# Mutating a minibinder against a Chitinophagaceae DUF4402 protein

The target is a DUF4402 domain-containing protein from Chitinophagaceae.

Target sequence: MSAKLKLLKRKRLLLMIGSCMYLLLTGFSATAQISVNTLQNLSFGAFSHGNSGGTVVIAANGARSVTGDVIPVNLGFQYYPAIFEVEAPSGTIINIVNGPDVQLTGSNGGSMTLHIGASDPASPFTSTTTPPAKNSIKVGATLTVGGPAANPPGVYSGSFSVTFIQE

Starting minibinder sequence: QEQERREAERELRRLKAEFEAEAGKRSIYQRRRRSPGGREEVTLHTRVPAMLLSRRAVELLLQ

All structures and binding effects here are computed rather than measured, so they may be mistaken.

## Q30R+L53M

The binder's Q30, in its first strand, hydrogen-bonds to the backbone of target V36, while L53, in its second strand, pairs backbones with target F47. Predicted affinity for Q30R+L53M shows no real departure from the starting design, which remains the incumbent, or best design so far.

Both bonds survive, and M53 adds contact with target L75. Small losses elsewhere, including binder K16's hydrogen bond to that same leucine, may offset the gain.

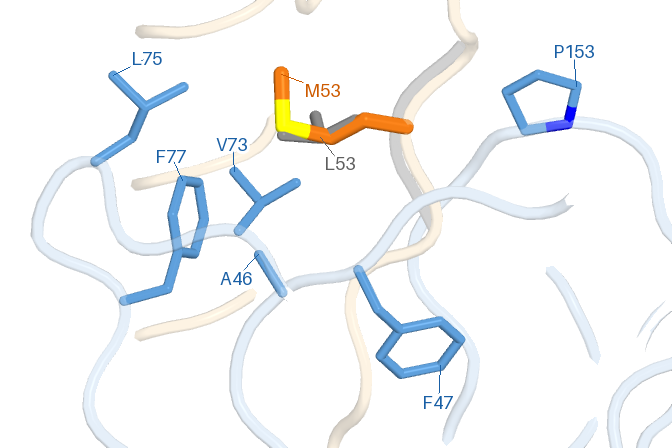
L53M near target F47, L75 and F77, with the old side chain gray, the new one orange and target residues blue. Dashes in these pictures mark polar contacts in a single prediction; the text counts only contacts that most of the models share.

## R39A+R55Y

Binder loop residue R39 forms a salt bridge with target E167, and R55, in the second helix, only grazes target S48, H49 and G50. This mutant is predicted to bind on par with the incumbent, which stays.

A39 gives up the salt bridge, while Y55 rests against target I71 and bonds through its backbone to target S48. Either the changes cancel or neither matters much.

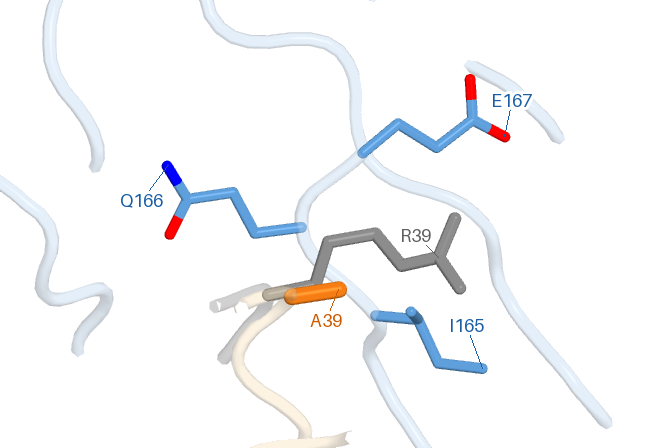
R39A beside target I165, Q166 and E167.

## R47P

In the binder's second strand, R47 hydrogen-bonds to target S157 and lies against G158. With R47P, predicted binding gets better, and the mutant becomes the incumbent.

P47 touches target N41 instead. The first strand's contacts shift too: binder Y29 and R31 gain hydrogen bonds to the target backbone as Q30 and R32 lose theirs. Proline often disrupts strands because it lacks an amide hydrogen, but R47 has no backbone pairing with the target to lose. The ring may therefore hold the chain in a shape suited to binding at little cost.

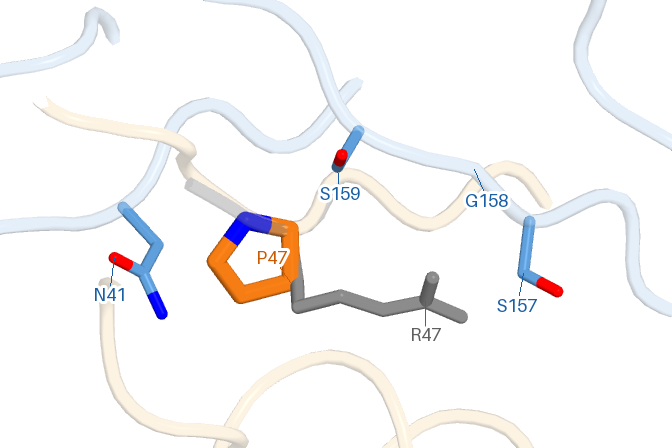
R47P among target N41, S157, G158 and S159.

## E41I+V42W

The binder's E41 leans on target I165, while V42 contacts target I34 and V36 and pairs backbones with F164. Carrying E41I+V42W, the binder is essentially unchanged in modelled binding, so neither mutation is kept.

I41 retains the old contact, and W42 adds target S35 and a hydrogen bond to the I34 backbone. However, binder Y29 and R31 lose their recently gained contacts, suggesting that tryptophan competes with the first strand for this stretch of target.

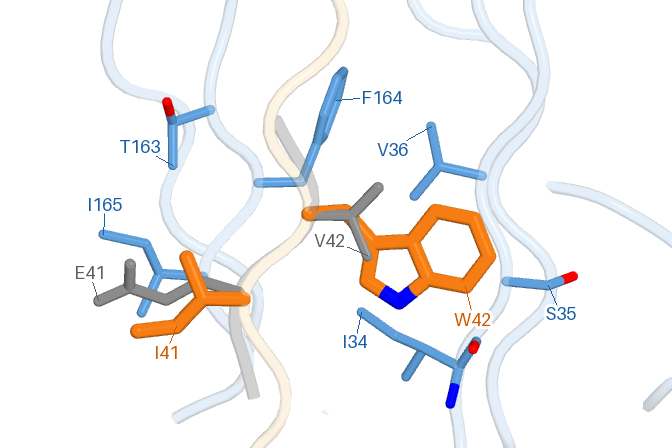
E41I+V42W with target I34, S35, V36, F164 and I165.

## R39K

The incumbent's R39 touches target I165 and forms its salt bridge with E167. The R39K mutant's computed interaction keeps about the same strength, and the incumbent stands.

Lysine preserves the charge and the bridge while settling against target Q166, which probably explains the even result.

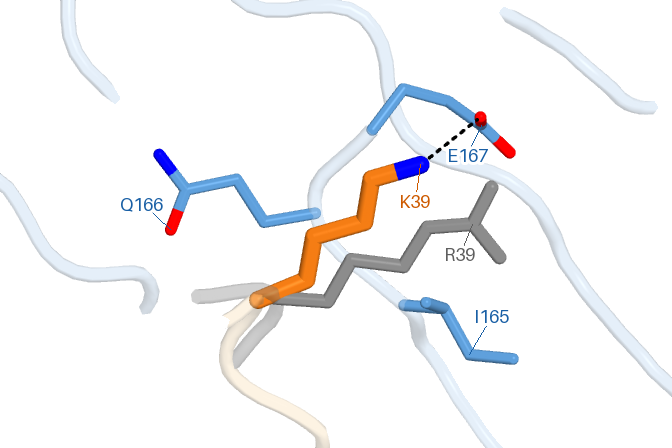
R39K alongside target I165, Q166 and E167.

## Y29G

On the binder's first strand, Y29 hydrogen-bonds to target N37 and T38 and sits against N37. After Y29G, the modelled interface is plausibly as stable as before, and the mutation is not adopted.

Glycine makes no lasting target contact, but binder S27 picks up target T38 and N41. That may compensate for the missing ring.

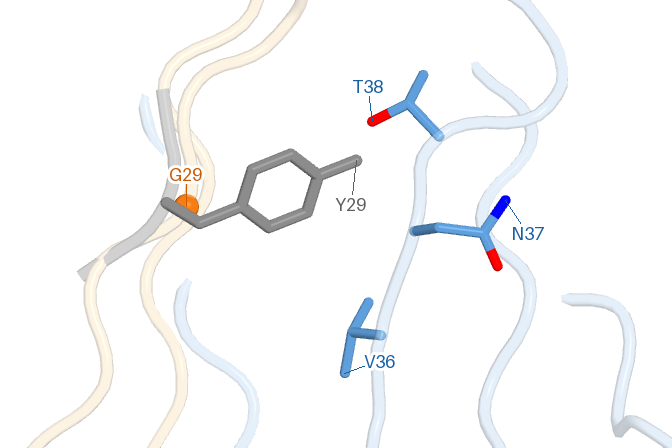
Y29G next to target V36, N37 and T38.

## V48I+L52I

The binder's V48 nestles among target L42, F44, L104 and F160. Further along the second strand, L52 occupies a pocket lined by target F47, S48, H49, M112, N151, P153 and Y156. Predicted affinity for V48I+L52I falls far below the incumbent's, and the pair is dropped.

Backbone pairing persists at both sites. I48 reaches additional target residues, including L114, while I52 loses target S48 and N151. The larger residue may crowd the first pocket, or isoleucine's branch near the backbone may fit the second poorly. This mutant cannot separate the two.

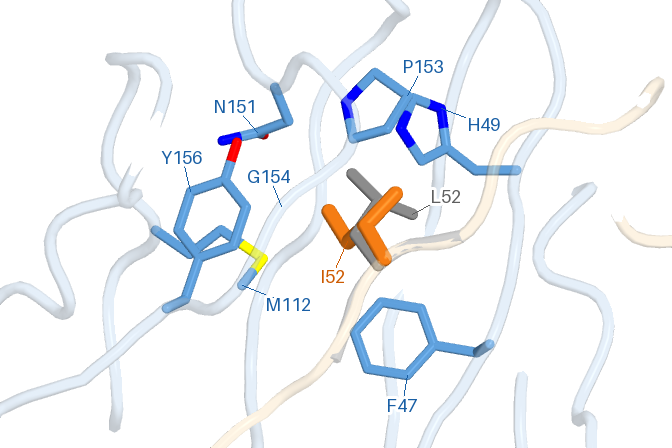
L52I surrounded by target F47, H49, M112, N151, P153 and Y156.

## E18L

In the binder's first helix, E18 rests on target V155. E18L is expected to bind about as tightly as the incumbent and is set aside.

Leucine keeps that contact, while binder K16 slips off target G76. A greasier side chain apparently adds little to what glutamate's carbon atoms already supply.

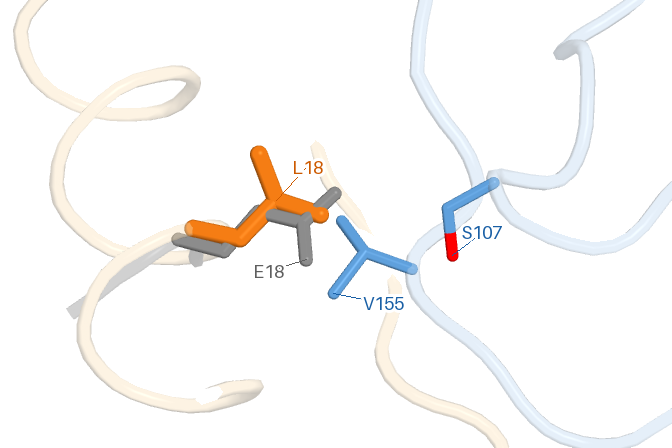
E18L near target S107 and V155.

## V42M+L52W

Binder V42 sits against target I34 and V36, and binder L52 fills the pocket around target F47, M112 and Y156. When it comes to V42M+L52W, predicted binding gets worse, so the incumbent holds.

M42 trades target I34 for S35. W52 keeps leucine's partners, reaches target V145 and hydrogen-bonds to the N151 backbone. More contacts need not mean a better fit: the bulky ring may strain the pocket, although V42M could share the blame.

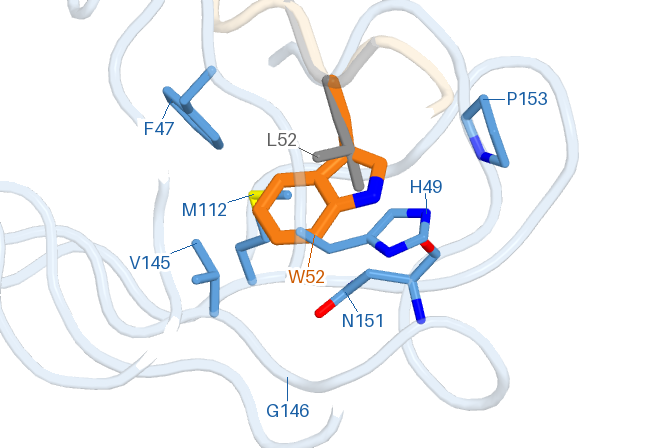
L52W with target F47, H49, M112, V145 and N151.

## L44M

The binder's L44, in the second strand, touches target V36, F84 and F164 and pairs backbones with V162. Carrying L44M, the binder is about level with the incumbent in predicted binding, and leucine stays.

Methionine meets the same partners, consistent with a flexible hydrophobic chain standing in for leucine. Nearby, binder S27 gains contacts as Y29 loses some.

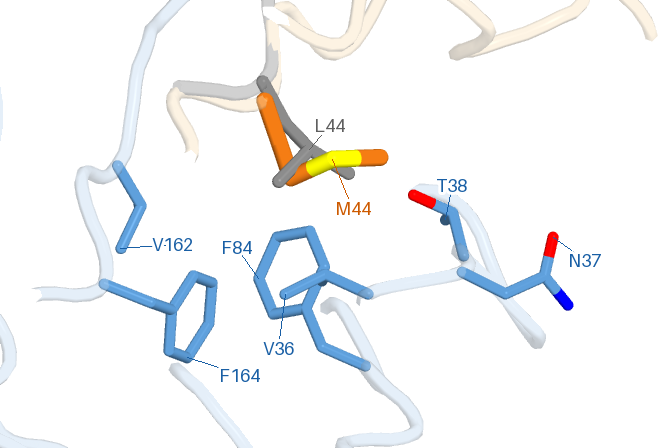
L44M among target V36, F84, V162 and F164.

## R31W+L52W

The binder's first-strand R31 hydrogen-bonds to the backbone of target I34, while L52 sits in its pocket by target F47 and Y156. This mutant's computed interaction loses a great deal of strength against the incumbent, and both mutations are discarded.

W31 touches target I34 without the hydrogen bond. W52 again reaches target V145 and bonds to N151, and now also to H49. Both mutants containing L52W decline, which points toward a pocket that prefers leucine, though neither isolates it. The steeper drop here may reflect an added cost from R31W.

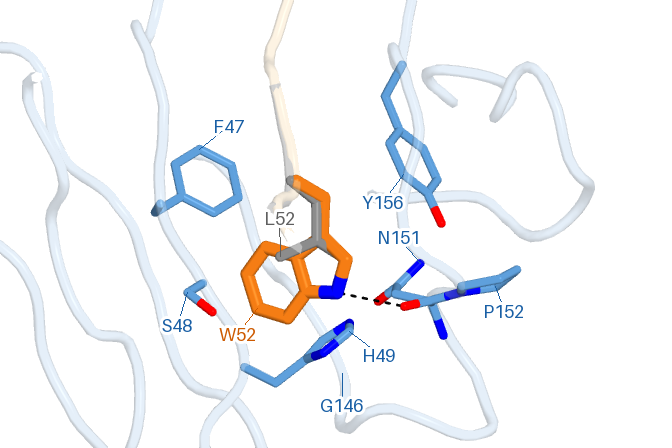
L52W beside target F47, S48, H49, N151 and Y156.

## E41R

Binder E41, early in the second strand, lies against target I165. After E41R, the interface is predicted to be about as stable as before, leaving the incumbent in place.

Arginine keeps that contact and adds target T163. With glutamate, arginine and the earlier isoleucine all tolerated, charge seems unimportant here.

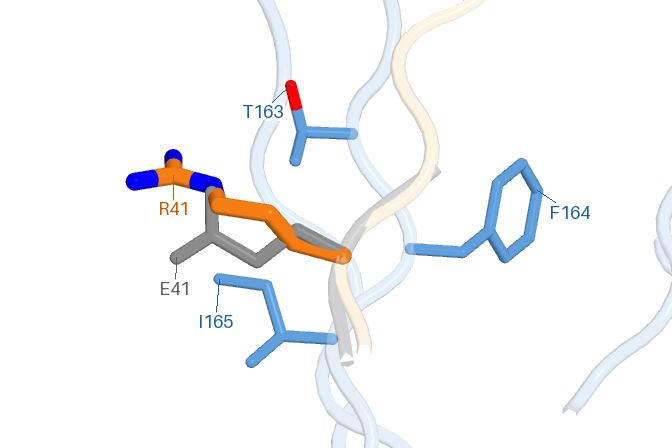
E41R next to target T163, F164 and I165.

## R39D

The binder's R39 contacts target I165 and pairs its positive charge with target E167. Predicted affinity for R39D is about that of the incumbent, which is retained.

Aspartate loses the salt bridge and only brushes target Q166 and E167. Together with the alanine and lysine mutants, this suggests that the bridge contributes little, perhaps because water competes for these charges.

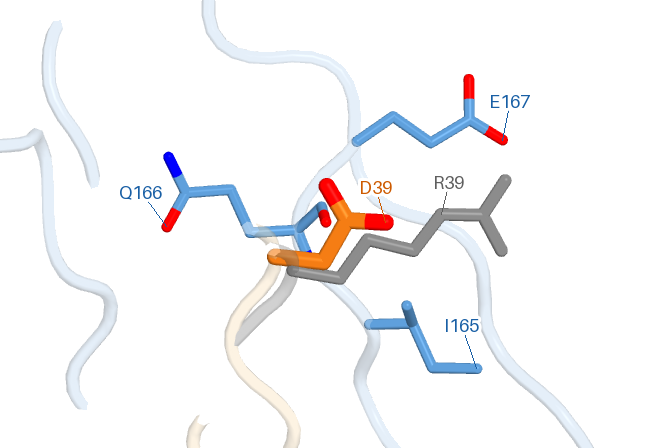
R39D near target I165, Q166 and E167.

## F19L

From the binder's first helix, F19 presses against target G45 and F77. F19L is predicted to bind more loosely than the incumbent and is rejected.

Leucine keeps target F77 and gains V155 but loses G45. Despite new hydrogen bonds elsewhere, binder M51 loses contact with target G154 and V155, and binder K16 with target G76. A flat aromatic ring probably covers the surface at G45 better and supports the neighboring packing.

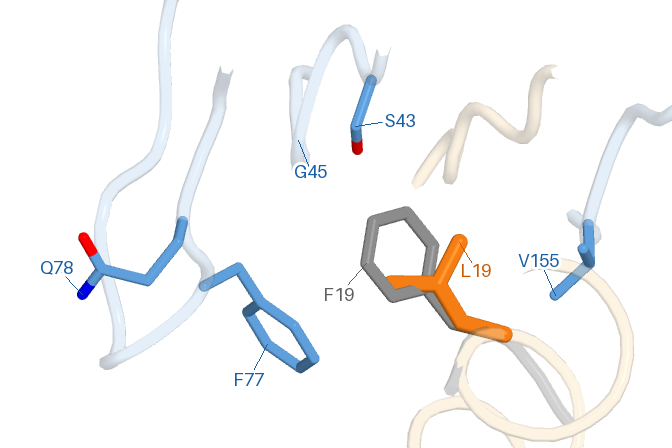
F19L with target G45, F77 and V155.

## R33Q+E40Y

The binder's first-strand R33 skims target T31, A32 and Q33, while its second-strand E40 touches target Q33 and pairs backbones with Q166. With R33Q+E40Y, modelled binding stays about where it was, and so the incumbent remains.

The new glutamine has no persistent target contact. Y40 keeps glutamate's partners, with extra hydrogen bonding to target Q166. Position 40 likely works mainly through its backbone.

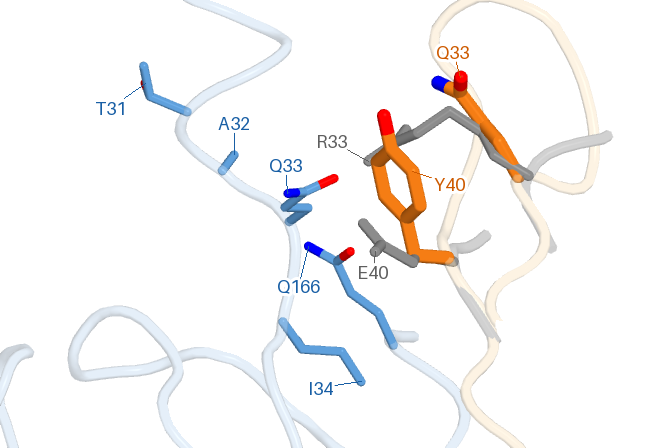
R33Q+E40Y alongside target T31, A32, Q33, I34 and Q166.

## L44A+P49V

Binder L44 contacts target V36, F84 and F164. On the same strand, binder P49 touches target S43 and pairs backbones with F44. Carrying L44A+P49V, the binder improves in predicted binding and becomes the incumbent, with R47P retained.

A44 keeps target F84 and its backbone pairing with V162 but sheds V36 and F164. V49 gains a backbone hydrogen bond to target L42, using an amide hydrogen that proline lacks. More complete strand pairing is a plausible explanation. Alanine might also make room for neighbors, since binder Y29 now reaches target V36 and binder T46 reaches target F84. Neither mutation is tested alone, so the credit belongs to the pair.

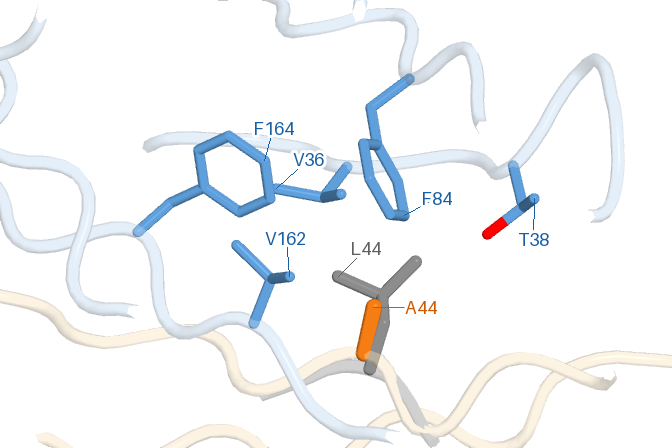
L44A among target V36, T38, F84, V162 and F164.

## L15A+E18A

In the binder's first helix, L15 makes only glancing contact with target F77 and V155, while E18 rests on V155. The mutant's predicted interaction roughly matches the incumbent's strength, and the pair is not carried forward.

A15 settles against target F77 as A18 nearly lets go of V155, and binder L12 gains target L75. The helix may simply adjust around the smaller side chains.

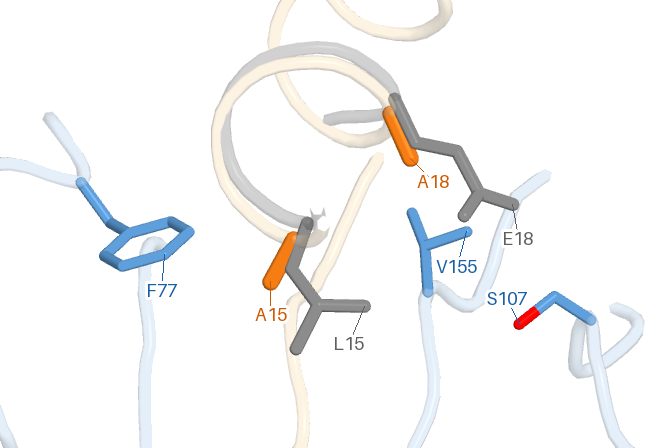
L15A+E18A near target F77, S107 and V155.

## The final design: L44A+R47P+P49V

The best design overall carries L44A+R47P+P49V. It is predicted to bind better than the starting design, with a confidently modelled interface.

Final sequence: QEQERREAERELRRLKAEFEAEAGKRSIYQRRRRSPGGREEVTAHTPVVAMLLSRRAVELLLQ

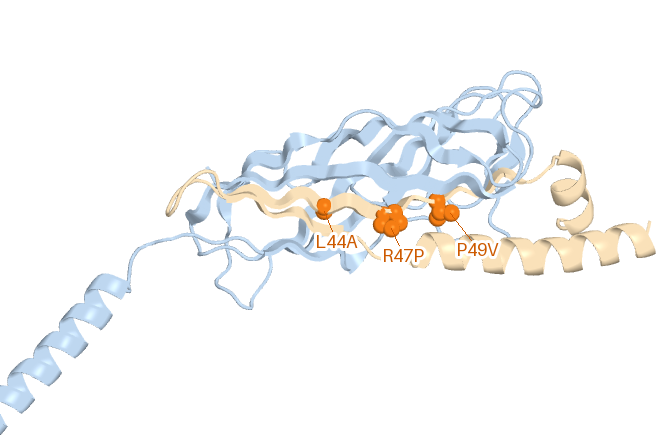
The final complex, with the target pale blue, the binder pale orange and the side chains changed by L44A+R47P+P49V as orange spheres.

## What this target wants from a binder

The predictions favor a long binder strand, positions 40 to 53, that pairs backbones with the target between G154 and Q166 on one side and between L42 and F47 on the other. Proline should be judged site by site. It helps at binder position 47, whereas valine at 49 frees the backbone to make another bond and is favored together with a small alanine at 44.

The models also favor closely fitting hydrophobic side chains on the binder: valine at 48, leucine at 52 and an aromatic phenylalanine at 19, which shares target F77 with binder M51. They argue against shrinking F19 to leucine and against reshaping or enlarging L52. Every mutant altered at 52 declines, although each carries a second mutation, so V48I, V42M and R31W remain suspect too.

Binder positions 15, 18, 29, 33, 39, 40 and 41 accept quite different side chains with little predicted effect. Extra contacts or a salt bridge at these sites appear to matter less than intact backbone pairing and a good fit in the hydrophobic pockets.